# A nanobody against odorant binding protein C19

Target, odorant binding protein C19 from Tenebrionidae: MSKTVFIFVIFFYLDFYATGDESVYLSNHEACVKLSGVDETLLETIYEGDVFEDMKFKTYIHCFFKKSGFQDENGVMHFDAIKSSFHKDFSQTENIDKTITECEEKKLNGESALETAFLHFKCFMGEL

Starting nanobody, numbered sequentially along the chain: QVQLQESGGGTVQPGGSLKLSCSAAPEFPLSKFTIGWFRQAPGQEREFVAGIRKNDGDTYYADSVKGRFTISRDNAMNAVYLQMNSVKAEDTAVYYCAASVMYFIGTSPEDYQYWGQGTQVTVSS

Co-folded model of the target and the binder:
């Protein structure tokens, strides 16, 4: 699996050589890998349908959501921002919006902003 | 690496039925992937036909096949099927099975990471 597919699987698998708004998400990804210390090889297994209960991975997800505007400083999820970001990378968005709305309607709430972010990540990946 | 194998293609008369299969090795359970069927007629771009969402099996159909085609999954056989009923001449195409790690059912080829080789369906009288 190429590095291009890697970021795509997380939320916005962008070409490794992305520009503009896409490079912002790549920059956020790189900063959050560094901050969390997550093993990048775990990220490669996501395209095989696996999601891990790893604290470094959860820290990565939480970091990425905050930097990308998907979760605010109070831990509140911003679903319209999430939908808008998917719309940049996908030409057909009806099923994306449906899936994001389904997750919003579940009112997922963890013991912390980090757990709340991870619960939503799992929901968006169909691994809740 | 996921390797998808289509089968079941062939020639069918207008109004007839055909069942396509998409399978993978057991170490790649298809229930963990969103599976889409695409088709490509000569001179046309590859177009979405039907999809089945990973884990929960929710389905989505292109308008052109809705009510005539049914997508389904058999976890024991590790296979996804496309039942084609009331086929029309415009259903003639190479049919491709594709897999995505994403939960939502994408309708563009770019949304899918793994592809089969294709199987020919020909509707002729």
């Amino acid at each position: 699996m190429s590095k291009t597919v890697f970021i795509f699987v997380i939320f916005f698998y962008l070409d490794f050589y992305a520009t503009g708004d896409e490079s912002v998400y790549l920059s956020n990804h790189e900063a959050c890998v560094k901050l969390s210390g997550v093993d990048e090889t775990l990220l490669e297994t996501i395209y095989e349908g696996d999601v891990f209960e790893d604290m470094k991975f959860k820290t990565y997800i939480h970091c990425f959501f905050k930097k990308s505007g998907f979760q605010d400083e109070n831990g509140v999820m911003h679903f319209d921002a999430i939908k808008s970001s998917f719309h940049k990378d996908f030409s057909q968005t009806e099923n994306i919006d449906k899936t994001i709305t389904e997750c919003e309607e579940k009112k997922l709430n963890g013991e912390s902003a980090l757990e709340t972010a991870f619960l939503h990540f799992k929901c968006f990946m169909g691994e809740l | 690496q996921v390797q998808l194998q289509e089968s079941g293609g062939g020639t069918v008369q207008p109004g007839g039925s055909l069942k396509l299969s998409c399978s993978a090795a057991p170490e790649f359970p298809l229930s963990k992937f969103t599976i889409g069927w695409f088709r490509q007629a000569p001179g046309q771009e590859r177009e979405f036909v039907a999809g089945i969402r990973k884990n929960d099996g929710d389905t989505y159909y292109a308008d052109s096949v809705k009510g005539r085609f049914t997508i389904s999954r058999d976890n024991a056989m590790n296979a996804v099927y496309l039942q084609m009923n009331s086929v029309k001449a415009e259903d003639t195409a190479v049919y491709y099975c594709a897999a995505s790690v994403m939960y939502f059912i994408g309708t563009s080829p770019e949304d899918y990471q793994y592809w089969g080789q294709g199987t020919q369906v020909t509707v002729s009288s």

All structures and effects on binding here are computed, and none has been measured.

## CDR3 and CDR2 near the target's C-terminus

Trial 1 introduces S31Y/Y103W/D111N, and predicted affinity increases. In CDR3, W103 keeps the tyrosine's contacts with target T99 and G126, reaches target C103, and forms a backbone hydrogen bond with target F124. N111 rests against target F90 as the aspartate did, while CDR1 position 31 makes no lasting contact in either form. The larger ring at 103 is a plausible cause, though no mutation is isolated. This design becomes the template.

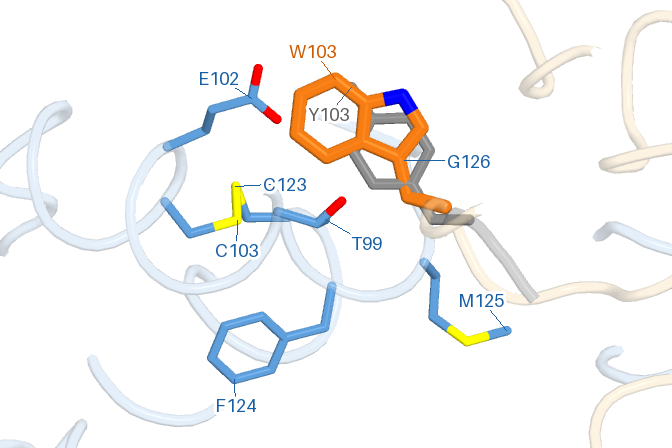
Y103W, with the old side chain in gray, the new one in orange, and target residues including T99, C103, F124 and G126 in blue. These views use one predicted model apiece and draw its polar contacts as dashes; the description keeps to bonds found in a majority of the models.

Trial 2, W103R/S108N, is predicted to impair binding severely. R103 gains a salt bridge with target E102 but leaves target C103, and the binder's R53 loses its hydrogen bond to target T99. CDR3 position 108 touches target F90 as either serine or asparagine. Neither mutation is kept.

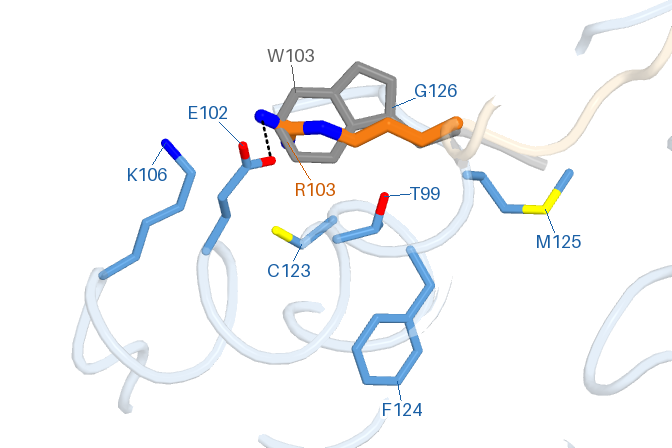
W103R beside target T99, E102, F124 and G126.

Trial 3 makes W103R alone, and the modelled interaction again gets much weaker, so S108N is not needed for the loss. The same salt bridge appears, and the same C103 contact and R53 hydrogen bond disappear. A flexible, charged chain seems a poor substitute for a broad ring here. The template stands.

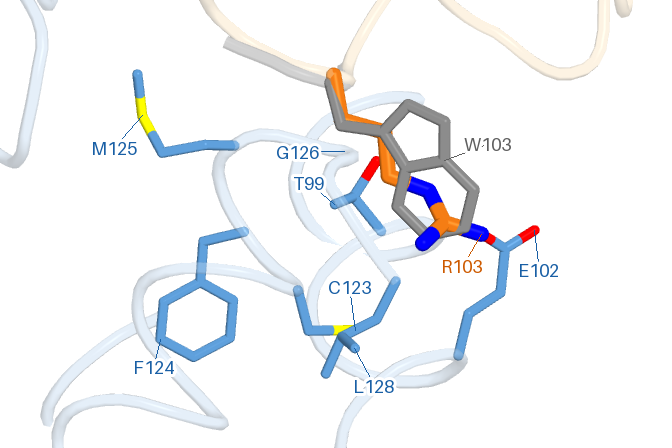
W103R on its own, with target T99, E102, F124 and G126.

With R53T in trial 4, predicted affinity decreases sharply. In the template, this CDR2 arginine hydrogen-bonds to target T99 and pairs with target E102. The variant cannot be placed reliably, so its contacts are unknown, but a short, neutral threonine could not supply that salt bridge. R53 stays.

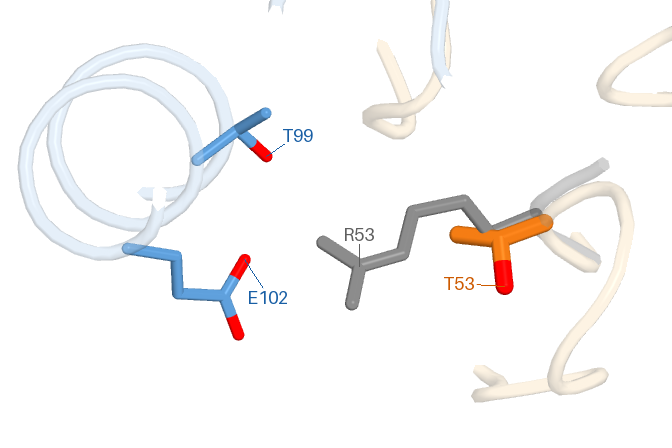
R53T laid onto the earlier design's pose, near target T99 and E102.

## The CDR3 aromatics and their surroundings

Trial 5, D58E/F104W, gives a better predicted binder. W104 in CDR3 meets the same target residues as the phenylalanine, F86, I96 and T99, and may fill this largely nonpolar patch more fully. E58 in CDR2 retains the salt bridge with target K98, although it lies near the like charge of target E102. The binder's W103 also gains a backbone hydrogen bond to T99. The two contributions cannot be separated, and both mutations enter the template.

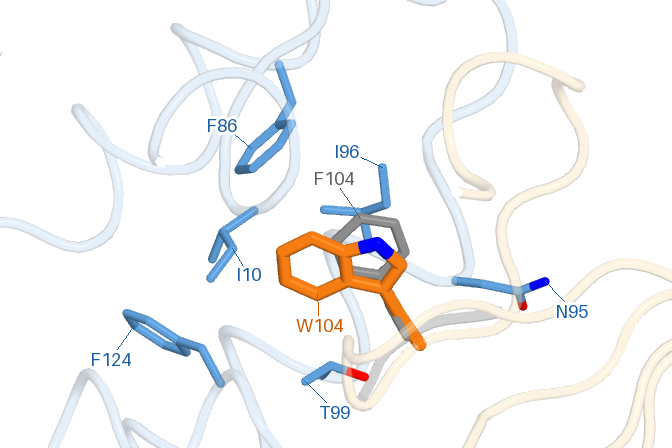
F104W among target F86, I96 and T99.

In trial 6, F28Y/Y60M/E110T makes the modelled interaction far weaker. Y28 in CDR1 lies more firmly against target E48 than the phenylalanine did, and M60 in CDR2 keeps the tyrosine's contact with target N95. In CDR3, E110 leaned on target Y13, whereas the shorter T110 only grazes Y13 and F90. Lost packing may contribute, but the cause is unresolved. All three are dropped.

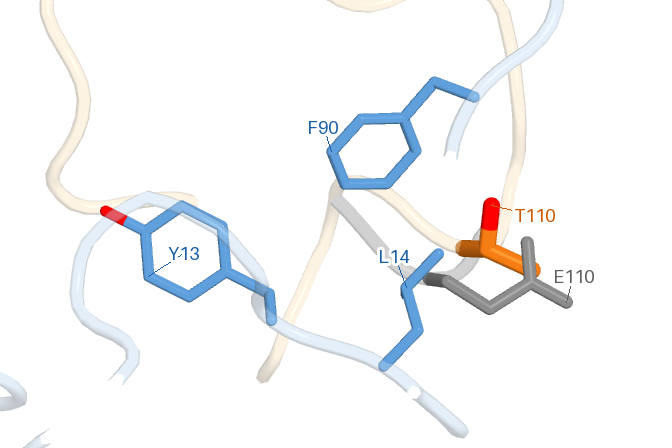
E110T near target Y13, L14 and F90.

Trial 7 repeats W103R on the updated template, and predicted affinity again decreases steeply. Arginine gives up contacts with target C103, K106 and M125 and the backbone hydrogen bond to target T99, and binder R53 also loses its bond to T99. The salt bridge to target E102 apparently cannot repay all this, and W103 is retained.

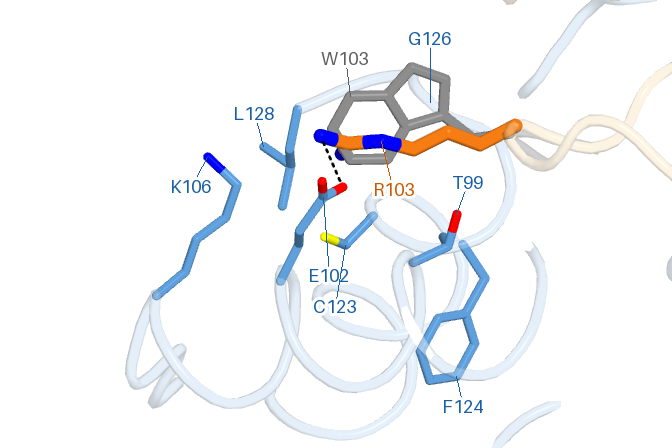
W103R with target T99, E102, K106 and F124.

Trial 8, K32D/N111Y, yields a poorer predicted binder. K32 in CDR1 only brushed target G49, and D32 has no persistent partner. Y111 keeps target F90, adds I96 and hydrogen-bonds to the S91 backbone, while binder Y60 loses target N95. An aspartate near the target's acidic E48 and D50 may be unfavorable, or the tyrosine may be too bulky. The template is unchanged.

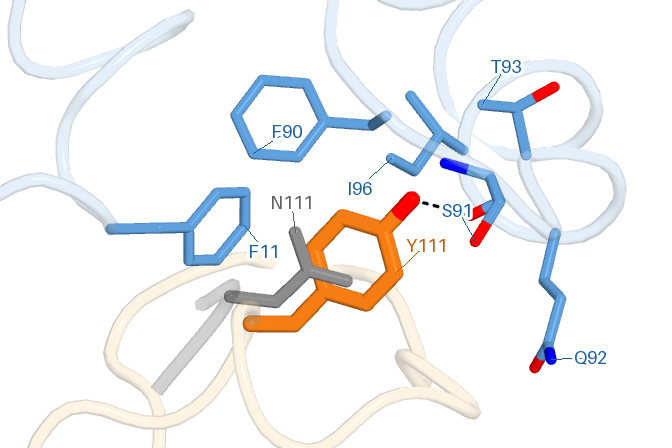
N111Y beside target F90, S91 and I96.

Trial 9, W103Y/W104M, is predicted to impair binding heavily. Y103 loses target C103 and K106, along with the backbone hydrogen bonds to target T99 and F124. M104 still meets target F86, I96 and T99, but binder V101 and M102 lose target M125, and M102 also leaves F124. The smaller side chains may support this stretch of CDR3 less well, and both tryptophans stay.

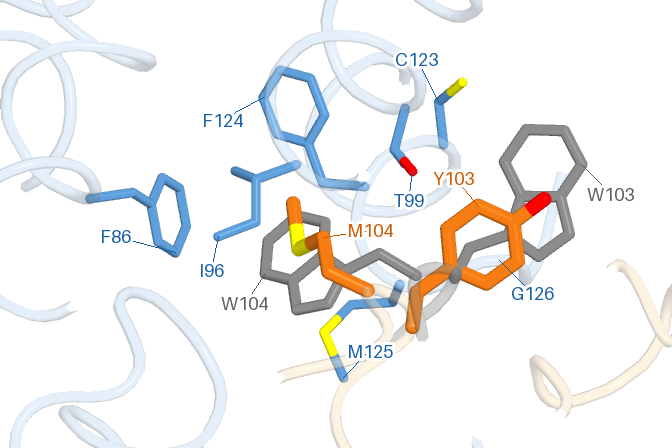
W103Y/W104M with target F86, I96, T99, F124 and M125.

## CDR1 and position 60 of CDR2

For F33Y/Y60H in trial 10, predicted affinity decreases greatly. Y33 preserves the phenylalanine's contact with target E48 and adds a hydrogen bond to its backbone. H60 still touches target N95. Binder W103 loses its backbone bond to target T99, but the local contacts do little to explain so large a drop. The pair is set aside.

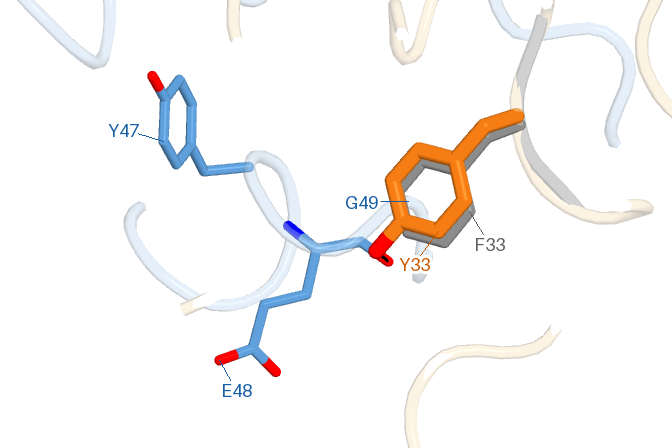
F33Y next to target Y47, E48 and G49.

Trial 11, F28K, leaves predicted affinity essentially unchanged. Lysine turns a glancing contact with target E48 into a salt bridge, and binder Q1 gains a backbone hydrogen bond to the same residue. Water may compete for these polar partners and offset the gain. The template keeps F28.

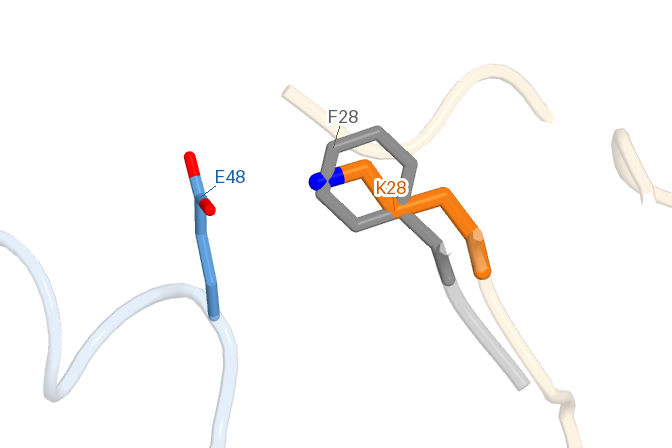
F28K beside target E48.

Trial 12, Y60R/N111R, produces a much poorer predicted binder. The template's Y60 and N111 lie against target N95 and F90 respectively, but the variant has no trustworthy pose for comparison. Either long, charged side chain could be responsible, and neither is carried forward.

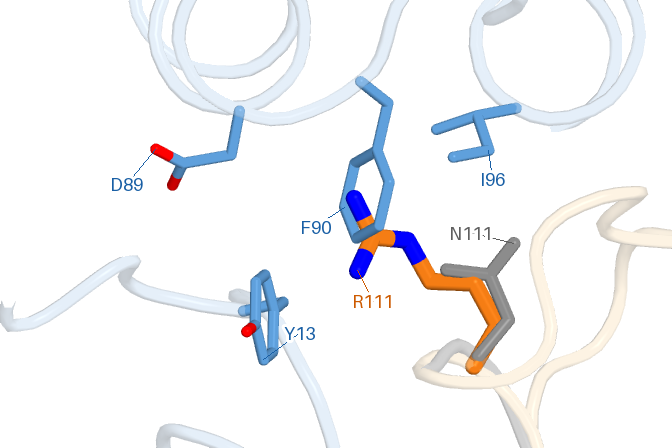
N111R laid onto the earlier design's pose, near target Y13, D89, F90 and I96.

Trial 13 makes Y60W alone, and the modelled interaction gets weaker. Tryptophan keeps target N95 and adds E94, yet binder V101 and M102 both lose target I10. The bulkier ring may shift the nanobody at the expense of nonpolar contacts in CDR3. Y60 remains.

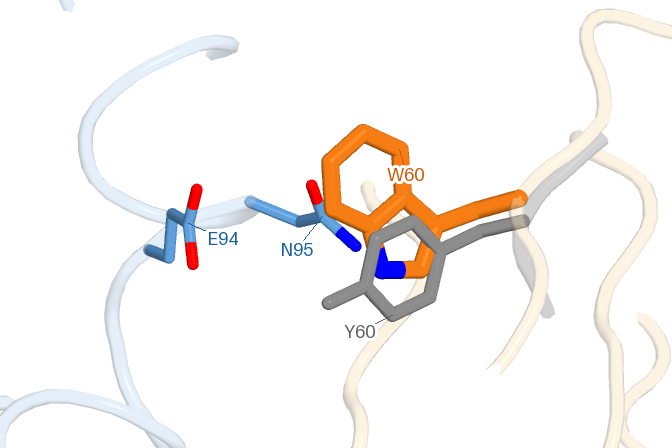
Y60W against target E94 and N95.

## Around target F90 and the C-terminus

Trial 14, N111L, is predicted to improve binding. Asparagine touched only target F90, while leucine contacts both F90 and I96, a nonpolar pair suited to a hydrocarbon side chain. Y111 reached both in trial 8, so leucine's compact shape may also matter, although K32D clouds that comparison. L111 joins the template.

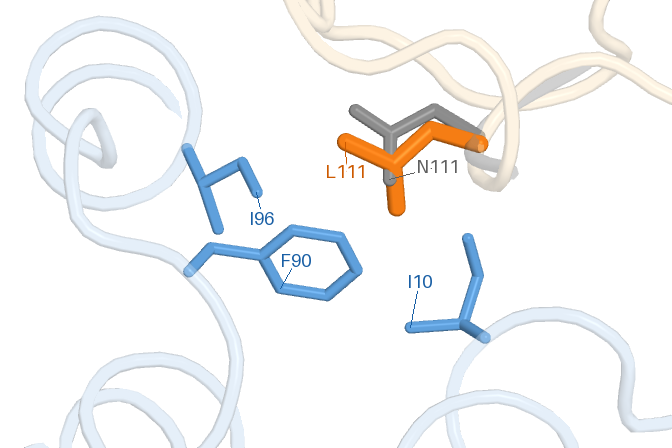
N111L with target I10, F90 and I96.

After N55H in trial 15, the design is about as good a predicted binder as the template. This CDR2 position swaps a hydrogen bond to the target's G126 backbone for one to target E127, and binder E110 loses target Y13. The polar exchange appears roughly even, and N55 is kept.

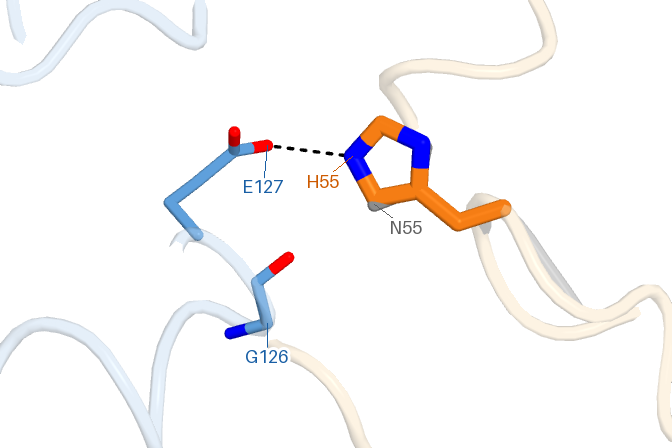
N55H near target G126 and E127.

In trial 16, E110L makes predicted affinity decrease. Leucine leaves target Y13 for F90, and binder W104 gains target F124. As T110 also loosened the Y13 contact, glutamate's reach toward that residue may be useful. However, trial 15 lost the contact at little predicted cost, so this is at best a partial explanation. E110 stays.

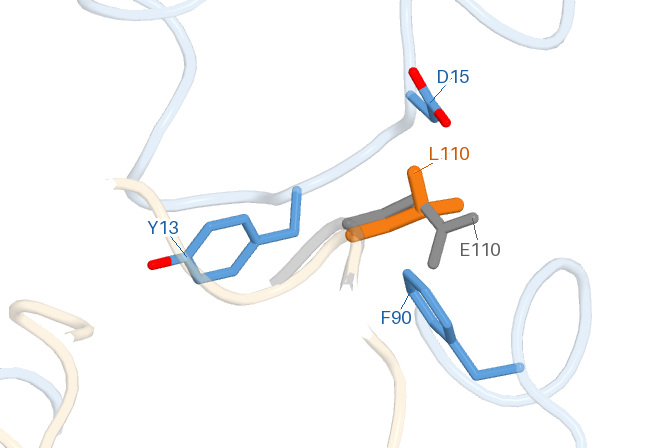
E110L among target Y13, D15 and F90.

Trial 17, W103Y/W104F, restores the starting residues at both positions, and the modelled interaction becomes much weaker. Y103 keeps the backbone hydrogen bond with target F124 but loses the one to T99, as well as contact with target C103 and K106. F104 meets the same target residues as W104, while binder M102 loses target I10 and F124. This supports the tryptophans as a pair without ranking them, and both are kept.

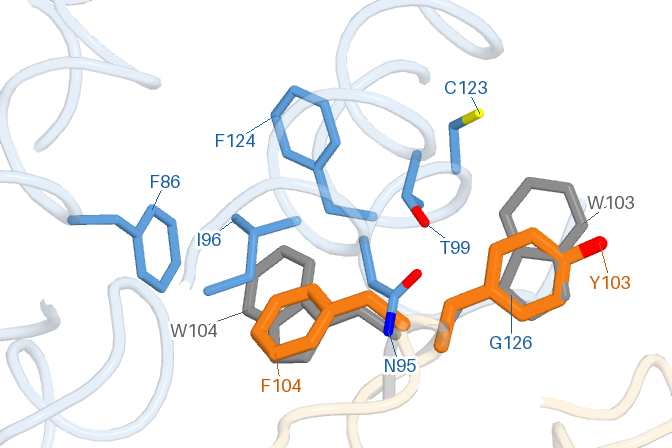
W103Y/W104F with target F86, I96, T99, F124 and G126.

## The whole interface

The best design is the template from trial 14, carrying S31Y/D58E/Y103W/F104W/D111L relative to the start. Its predicted affinity is far higher than the starting nanobody's, and its interface is modelled with confidence.

Its sequence: QVQLQESGGGTVQPGGSLKLSCSAAPEFPLYKFTIGWFRQAPGQEREFVAGIRKNDGETYYADSVKGRFTISRDNAMNAVYLQMNSVKAEDTAVYYCAASVMWWIGTSPELYQYWGQGTQVTVSS

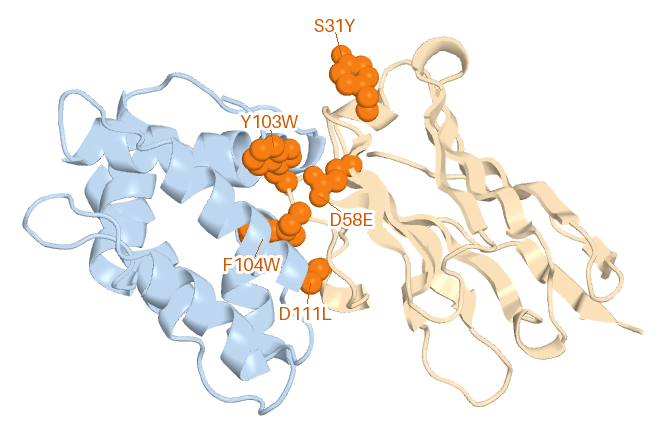
The whole final complex, with the target in pale blue, the binder in pale orange, and side chains that differ from the start as orange spheres.

The predictions favor a large nonpolar core in the binder's CDR3. Tryptophan at 103 spans target T99, C103, K106, M125 and G126, and a second at 104 covers target F86, I96 and T99, though its separate contribution is untested. Leucine suits position 111, against target F90 and I96, and glutamate is preferred over leucine at 110, beside target Y13.

In CDR2, they favor the long, positive R53 facing target T99 and E102. An acidic residue at 58 pairs with target K98, and every variant that replaces Y60, next to target E94 and N95, is a poorer predicted binder. Positions 28 and 55 tolerate the single substitutions tried.

The predictions argue against arginine at 103, threonine at 53, tryptophan at 60, and shrinking both CDR3 tryptophans together. They also give little reward for an added salt bridge or hydrogen bond in itself, especially when packing in the core is lost.